Scientist: The target is a YbjN domain-containing protein from an Acidimicrobiia bacterium, with this sequence: MDRRSAWAGLVAWTGELVDDTDSDVVNAEEYEGRWAVRVRQQVRDFTTVWFEVGDLTVGFEAYVLPNPPRGHESVYRQLMIRNHRMWRSHFSVDADGDIHLVGRVPLSEWSPDTLDAVLGAIYEGVELSFRSLVETGFRKGS

The starting minibinder is: MSEEEKKREEIKELKEEIEKLMKKLESKFDPEEWKKFFKKVEERLSEYSEKEMPLATIIEELKIYLKIFEFLEELFEE

Structure prediction before any mutation:
């Protein structure tokens, strides 16, 4: 599968998810050469999964939490423990200290099934972690 | 009102609510640590630009801050 076909698949498959009333995907749109897929959550309103289609991989990224004011050792330990059991996606900290879920899929593996797996991994990763990360990183000091 | 205008009004309302919650929570936390964090939040709120992300994504990020503060209120009794 080449880059153009991977992009066309991304657009078409997410469009089907938007039209599916049983899907948590509420919107998908292009922005400055990237594809944004908005997913309804329960622990918070939404998560946007950003996709970048390259020559070798489809990369993805979702914003999880701003850099918390405290508890960084415990926060980072939690991220590392959660990453231990994940393979489609993993937690990451950017240069500003903000927490994301990120990953890549080789173009040779790109399909509706791998897209669904990525979206499911992001959905579950946020659902399971968001409140706990807030409690760890924003906890009132004693 | 256009969809863009509705989103910009929602952003304004969300910023106001975030500022209100930060003021309410300020007395509940160590002011030195939280002043630094609140200052970063205020800077980010003032620097949001449509050119770097869609308005819907800005709204999502603002709602993430609101949910964080809701959880903090639940955790620490007012």
């Amino acid at each position: 599968m080449d880059r153009r076909s991977a992009w066309a698949g991304l657009v078409a498959w997410t469009g089907e998810l938007v039209d599916d009333t049983d899907s948590d995907v509420v919107n998908a749109e292009e922005y400055e050469g990237r594809w944004a897929v908005r997913v309804r959550q329960q622990v918070r309103d939404f998560t946007t999964v950003w996709f970048e289609v390259g020559d070798l991989t489809v990369g993805f990224e979702a914003y999880v939490l701003p850099n918390p004011p405290r508890g960084h050792e415990s926060v980072y330990r939690q991220l590392m423990i959660r990453n231990h059991r994940m393979w489609r996606s993993h937690f990451s900290v950017d240069a500003d200290g903000d927490i994301h879920l990120v990953g890549r899929v080789p173009l040779s593996e790109w399909s509706p099934d791998t897209l669904d797996a990525v979206l499911g991994a992001i959905y579950e990763g946020v659902e399971l972690s968001f409140r706990s990360l807030v409690e760890t990183g924003f906890r009132k000091g004693s | 009102m256009s969809e863009e205008e509705k989103k910009r009004e929602e952003i304004k309302e969300l910023k106001e609510e975030i500022e209100k919650l930060m003021k309410k929570l300020e007395s509940k936390f160590d002011p030195e640590e939280w002043k630094k964090f609140f200052k970063k939040v205020e800077e980010r709120l003032s620097e949001y630009s449509e050119k770097e992300m869609p308005l819907a994504t800005i709204i999502e990020e603002l709602k993430i801050y609101l949910k964080i503060f809701e959880f903090l209120e639940e955790l620490f009794e007012e």

Colleague: All structures and effects here come from computed predictions, so real binding may differ.

Scientist: What does p.Glu33Val do in the binder's second helix?

Colleague: It is predicted to leave binding about the same. Glu33 forms a salt bridge with target Arg70, whereas valine rests against Arg70 and Pro69, perhaps making up for the lost charge pair. Binder Arg44 also loses its bridge to target Asp98. The starting design remains the template, our best so far.

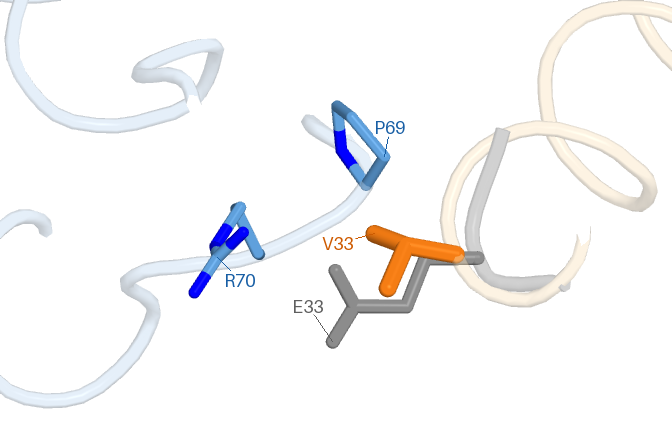
Binder p.Glu33Val beside Pro69 and Arg70, with the old side chain gray, the new one orange and target residues blue. Throughout, dashed lines are the polar contacts of just the one model drawn; the text follows the consensus of the predictions, so the two can differ.

Scientist: And p.Glu61Ser, in the fourth helix?

Colleague: Predicted binding hardly moves. Glu61 lies against target Tyr63, and the shorter serine makes no lasting contact, so that touch seems dispensable. The template stays.

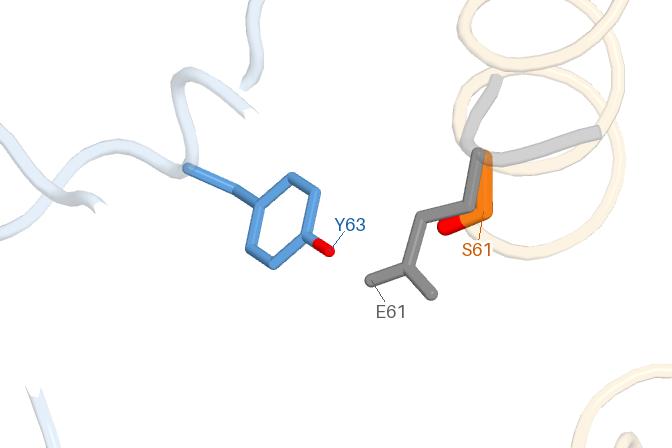
Binder p.Glu61Ser near target Tyr63.

Scientist: What about reversing a charge in the third helix with p.Lys51Glu?

Colleague: No real change in binding is expected. Neither residue engages the target. Elsewhere, binder Ala56 meets target Arg38, and binder Arg44 lets go of target Asp98. The mutation is not kept.

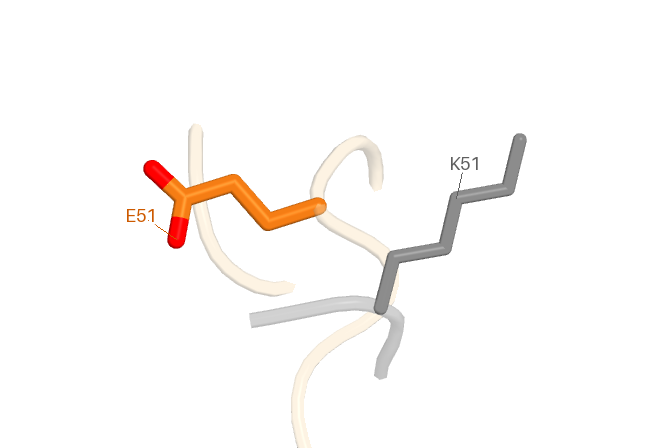
Binder p.Lys51Glu, with the old binder overlaid on the new pose and no target residue close enough to draw.

Scientist: How does p.Ile68Tyr fare in the fourth helix?

Colleague: It is predicted to diminish binding. Ile68 sits in a hydrophobic patch formed by target Leu65, Pro66, Phe130, Val134 and Phe138. Tyrosine keeps these except Phe130, but binder Trp34 loses target Pro69 and Phe138, and binder Lys67 loses target Arg44. New contacts, from binder Phe29 to target Phe138 and binder Arg44 to target Asp96, apparently don't compensate. The ring probably crowds the patch, and Ile68 stays.

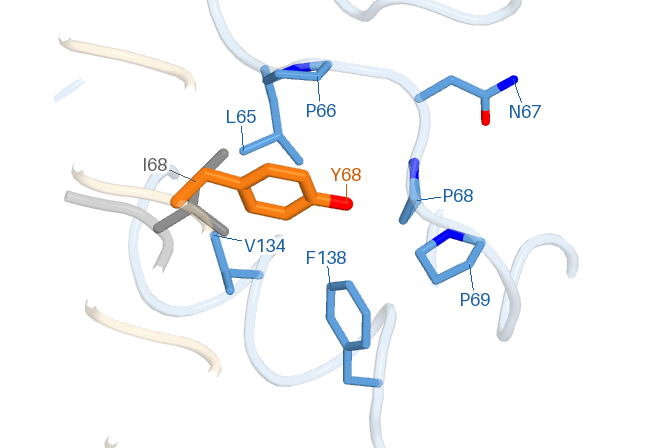
Binder p.Ile68Tyr among target Leu65, Pro66, Pro69, Val134 and Phe138.

Scientist: What happens with p.Lys40Asn, in the second helix?

Colleague: Binding is predicted to hold steady. Lys40 only grazes target Asn67, and asparagine has no consistent partner, so little is given up. The template keeps its lysine.

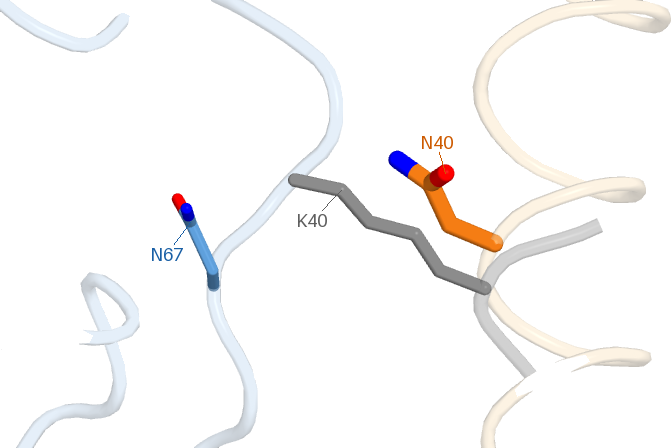
Binder p.Lys40Asn near target Asn67.

Scientist: And p.Ile68Trp?

Colleague: That is predicted to diminish binding sharply. Tryptophan reaches target Asn67 and Pro68 but, like tyrosine, loses Phe130. Binder Phe29 again gains target Phe138 while Trp34 comes away from Pro69 and Phe138, and binder Phe76 loses target Lys140. Both aromatic replacements seem to dislodge Trp34, and the larger does more harm, which suggests limited room. Isoleucine is retained.

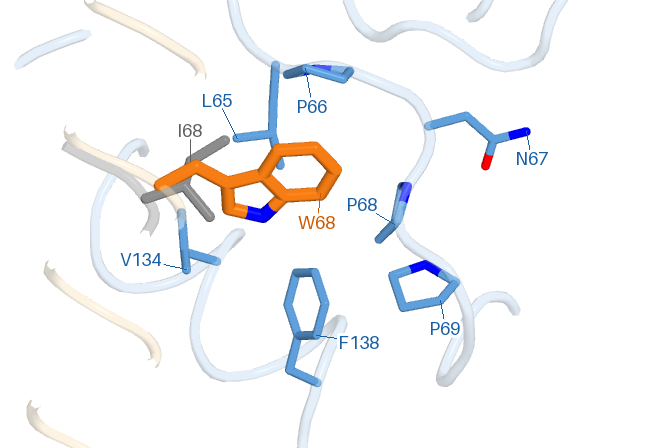
Binder p.Ile68Trp among target Leu65, Pro66, Asn67, Pro68, Val134 and Phe138.

Scientist: What comes of p.Arg44Ala in the binder's second helix?

Colleague: This mutation is predicted to boost binding. The arginine hydrogen-bonds to target Tyr63 and pairs with Asp98, while alanine makes no stable contact. Binder Glu33, Ala56 and Ile59 now settle against target Arg70, Arg38 and Phe46, respectively, although binder Phe37 loses Pro69 and Ile68 loses Phe130. Removing a long, flexible side chain may let the helices seat better, but the contacts don't fully explain the gain. This variant becomes the template.

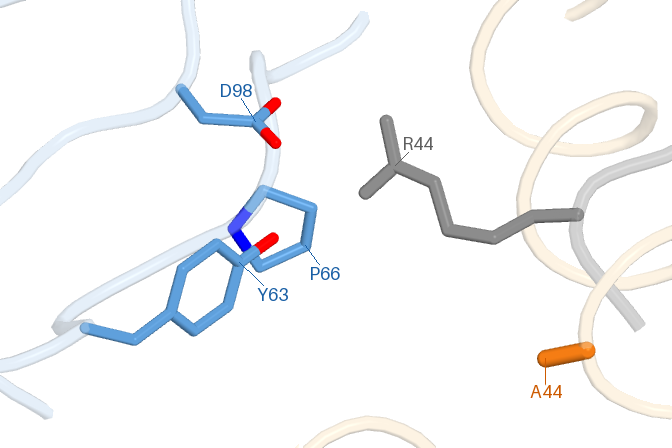
Binder p.Arg44Ala near target Tyr63, Pro66 and Asp98.

Scientist: On that template, what does p.Lys35Glu do?

Colleague: It has little predicted effect on binding. This second-helix position stays clear of the target with either charge, and the mutation is left behind.

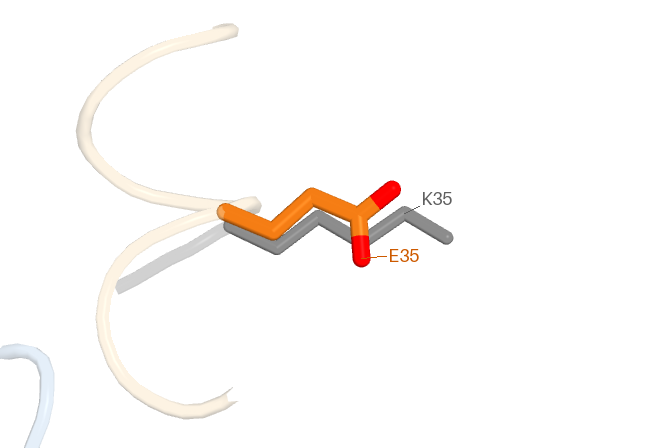
Binder p.Lys35Glu, with no target residue close enough to draw.

Scientist: What about p.Ala56Gly, early in the fourth helix?

Colleague: Expected binding is essentially unchanged. Alanine leans on target Arg38, while glycine just skims Arg38 and Phe46. The methyl group seems to contribute little, and the template stands.

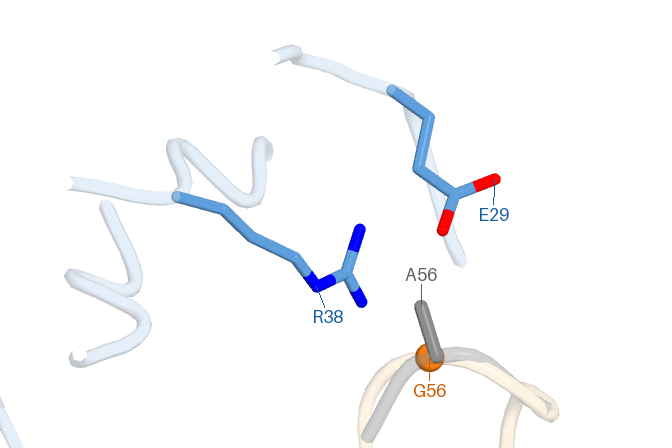
Binder p.Ala56Gly near target Glu29 and Arg38.

Scientist: And p.Met53Arg, in the loop before that helix?

Colleague: It is predicted neither to boost nor to diminish binding. Methionine and arginine both merely brush target Tyr31, and the added charge finds no partner. Met53 stays.

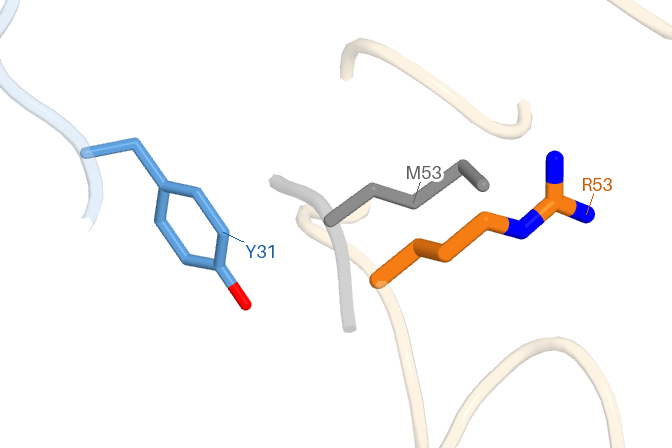
Binder p.Met53Arg beside target Tyr31.

Scientist: How does p.Tyr65Phe turn out in the fourth helix?

Colleague: The prediction is for much the same binding. Either ring lies against target Pro66. Aromatic faces pair well with proline, and the hydroxyl appears unnecessary. The template is unchanged.

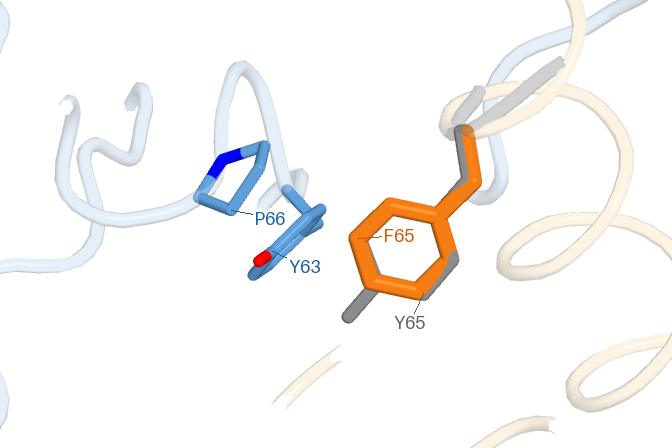
Binder p.Tyr65Phe near target Tyr63 and Pro66.

Scientist: Back in the loop, what about p.Met53Leu?

Colleague: Binding should be comparable, according to the prediction. Methionine's faint contact with target Tyr31 gives way to a backbone hydrogen bond. The starting design has that bond with methionine, so it isn't particular to leucine. The variant is set aside.

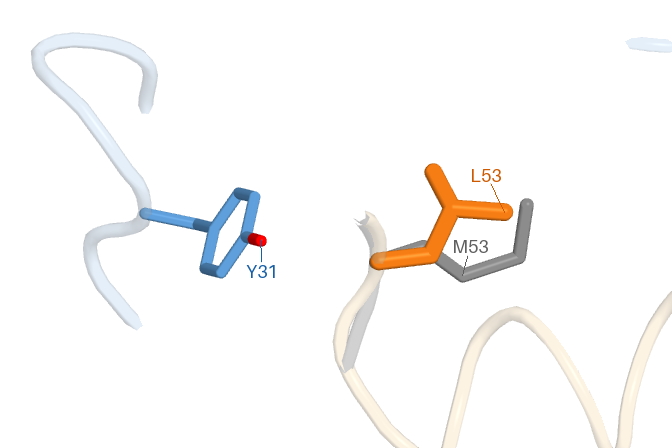
Binder p.Met53Leu beside target Tyr31.

Scientist: What does p.Ile64Tyr do in the middle of the fourth helix?

Colleague: It is predicted to diminish binding severely. Ile64 nestles against target Arg44, Tyr63 and Phe130. Tyrosine adds a hydrogen bond to that arginine but loses Phe130. Binder Ala56, Ile59 and Leu75 part from target Arg38, Phe46 and Glu135, while binder Glu60, Ile68 and Phe71 gain contacts with the target's Thr47 backbone, Phe130 and Val43. Changes so far along the helix suggest that the bulky ring shifts its seating. Ile64 stays.

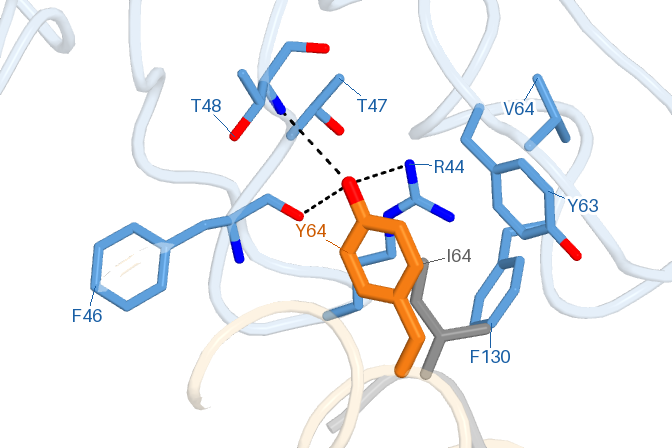
Binder p.Ile64Tyr among target Arg44, Phe46, Thr48, Tyr63 and Phe130.

Scientist: What does p.Glu33Val do now that the template carries Ala44?

Colleague: Once again, predicted binding is about level. Glutamate here both touches target Arg70 and pairs with its charge, while valine lies against Pro69 and Arg70. Either arrangement seems to serve, and Glu33 remains.

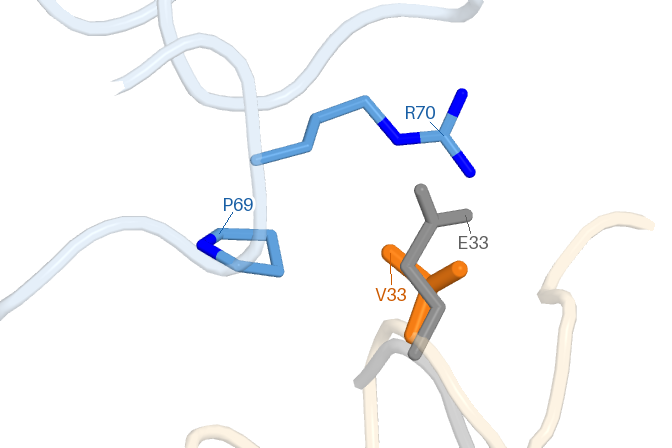
Binder p.Glu33Val near target Pro69 and Arg70.

Scientist: And an aromatic residue in the loop, p.Met53Phe?

Colleague: No appreciable shift in binding is predicted. Phenylalanine, like methionine, only skirts target Tyr31. With arginine and leucine also tolerated, this side chain seems to matter little. The template holds.

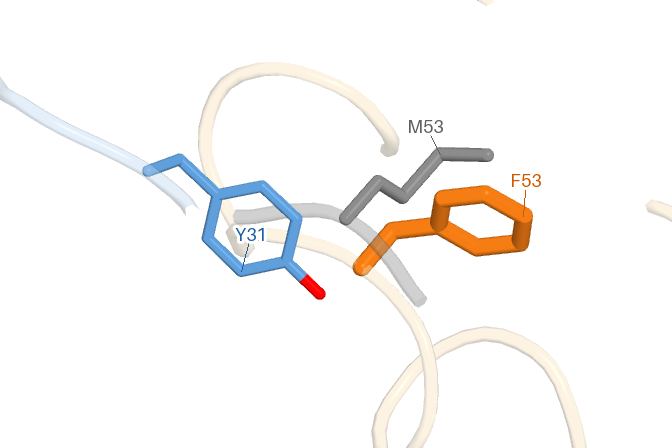
Binder p.Met53Phe beside target Tyr31.

Scientist: How about p.Phe37Tyr, in the second helix?

Colleague: The mutation is predicted to diminish binding. Phe37 rests on target Pro66 and Phe138, and tyrosine trades Pro66 for Pro69. Binder Lys40 loses a salt bridge it has in this template with target Asp98, binder Ile59 leaves Phe46, and binder Glu52 comes near the like-charged target Glu32. Binder Thr57 and Glu61 do gain target Trp50 and Tyr63. The hydroxyl may fit poorly in this nonpolar spot and nudge the whole pose. Phe37 is kept.

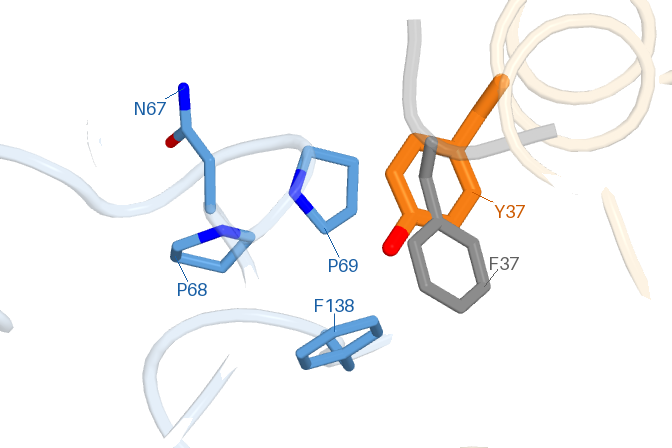
Binder p.Phe37Tyr near target Asn67, Pro68, Pro69 and Phe138, with the old binder overlaid on the new pose.

Scientist: And next door, p.Lys36Arg?

Colleague: Binding is expected to stay about where it is. Lysine has no regular contact with the target, and arginine, with the same charge, only just reaches target Asn67. It isn't carried forward.

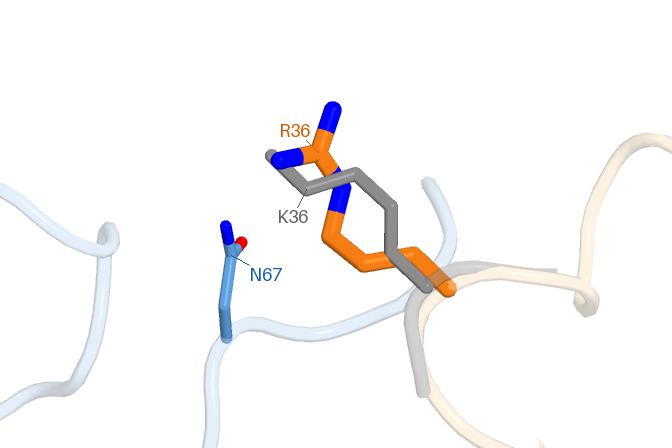
Binder p.Lys36Arg near target Asn67.

Scientist: What happens with p.Glu74Pro, near the end of the fourth helix?

Colleague: It leaves predicted binding roughly intact. Glu74's salt bridge with target Arg131 disappears, proline makes no replacement, and binder Leu75 loses target Glu135. Proline usually disrupts helices, but may be tolerated this near the chain's end. The template keeps Glu74.

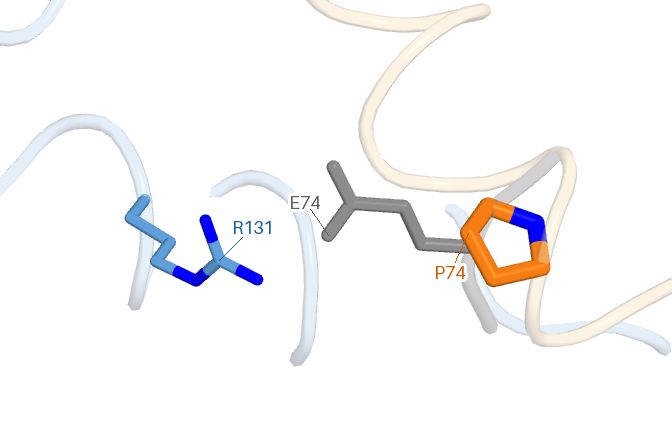
Binder p.Glu74Pro near target Arg131.

Scientist: What does p.Ala56Asp do?

Colleague: It is predicted to boost binding. Aspartate preserves alanine's contact with target Arg38, adds a salt bridge to it and hydrogen-bonds to target Asn27. These gains seem to outweigh the nearby negative charge of target Glu29 and the lost contact between binder Lys67 and target Arg44. Since glycine makes little difference here, the carboxylate is the likely source of the benefit. This variant becomes the template.

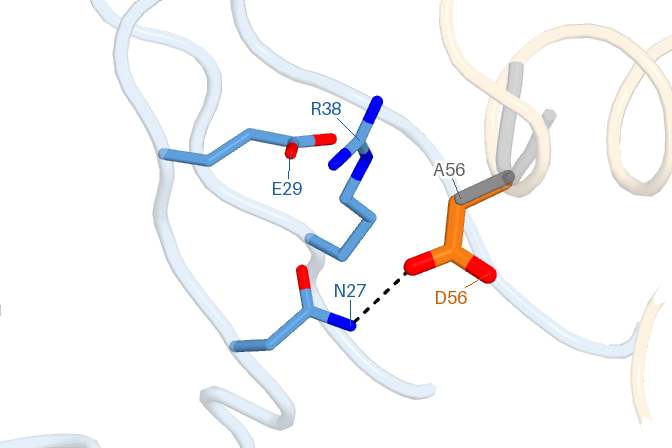
Binder p.Ala56Asp among target Asn27, Glu29 and Arg38.

Scientist: Which design is best overall?

Colleague: The one combining p.Arg44Ala and p.Ala56Asp. It is predicted to bind better than the start, and its interface is modelled with confidence. Its sequence is: MSEEEKKREEIKELKEEIEKLMKKLESKFDPEEWKKFFKKVEEALSEYSEKEMPLDTIIEELKIYLKIFEFLEELFEE

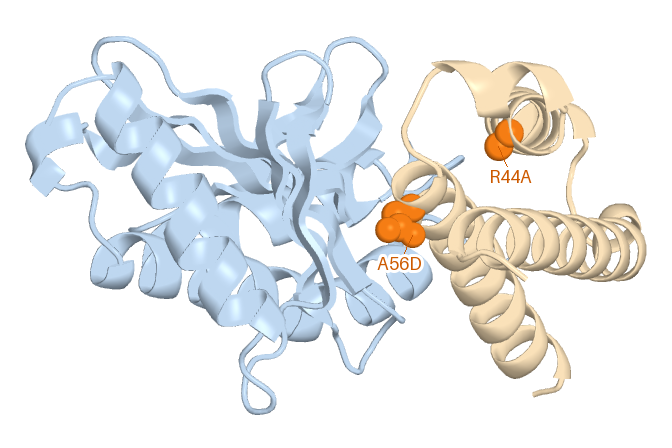
The final complex, with the target pale blue, the binder pale orange and side chains that differ from the start as orange spheres.

Scientist: So what does this target want from a binder?

Colleague: The predictions favor a snug hydrophobic face on the fourth helix. Binder Ile64 fits against target Arg44, Tyr63 and Phe130, and Ile68 against Leu65, Pro66, Val134 and Phe138. From the second helix, Trp34 and Phe37 cover target Phe138 and the nearby prolines, with phenylalanine preferred to tyrosine at 37.

Around that core, they favor a small residue at binder position 44 and an aspartate at 56 facing target Arg38 and Asn27. Binder Thr57, Glu60 and Lys63 make polar contacts with target Arg38, Thr48 and Asp45, and Pro54, Phe71 and Leu72 extend the nonpolar surface, though no variant tests these. Binder positions 33, 35, 36, 40, 51, 53, 61, 65 and 74 tolerate the replacements tried.

Above all, the predictions argue against large aromatic side chains at 64 and 68, where a new hydrogen bond or a longer reach does not appear to repay the disturbed fit.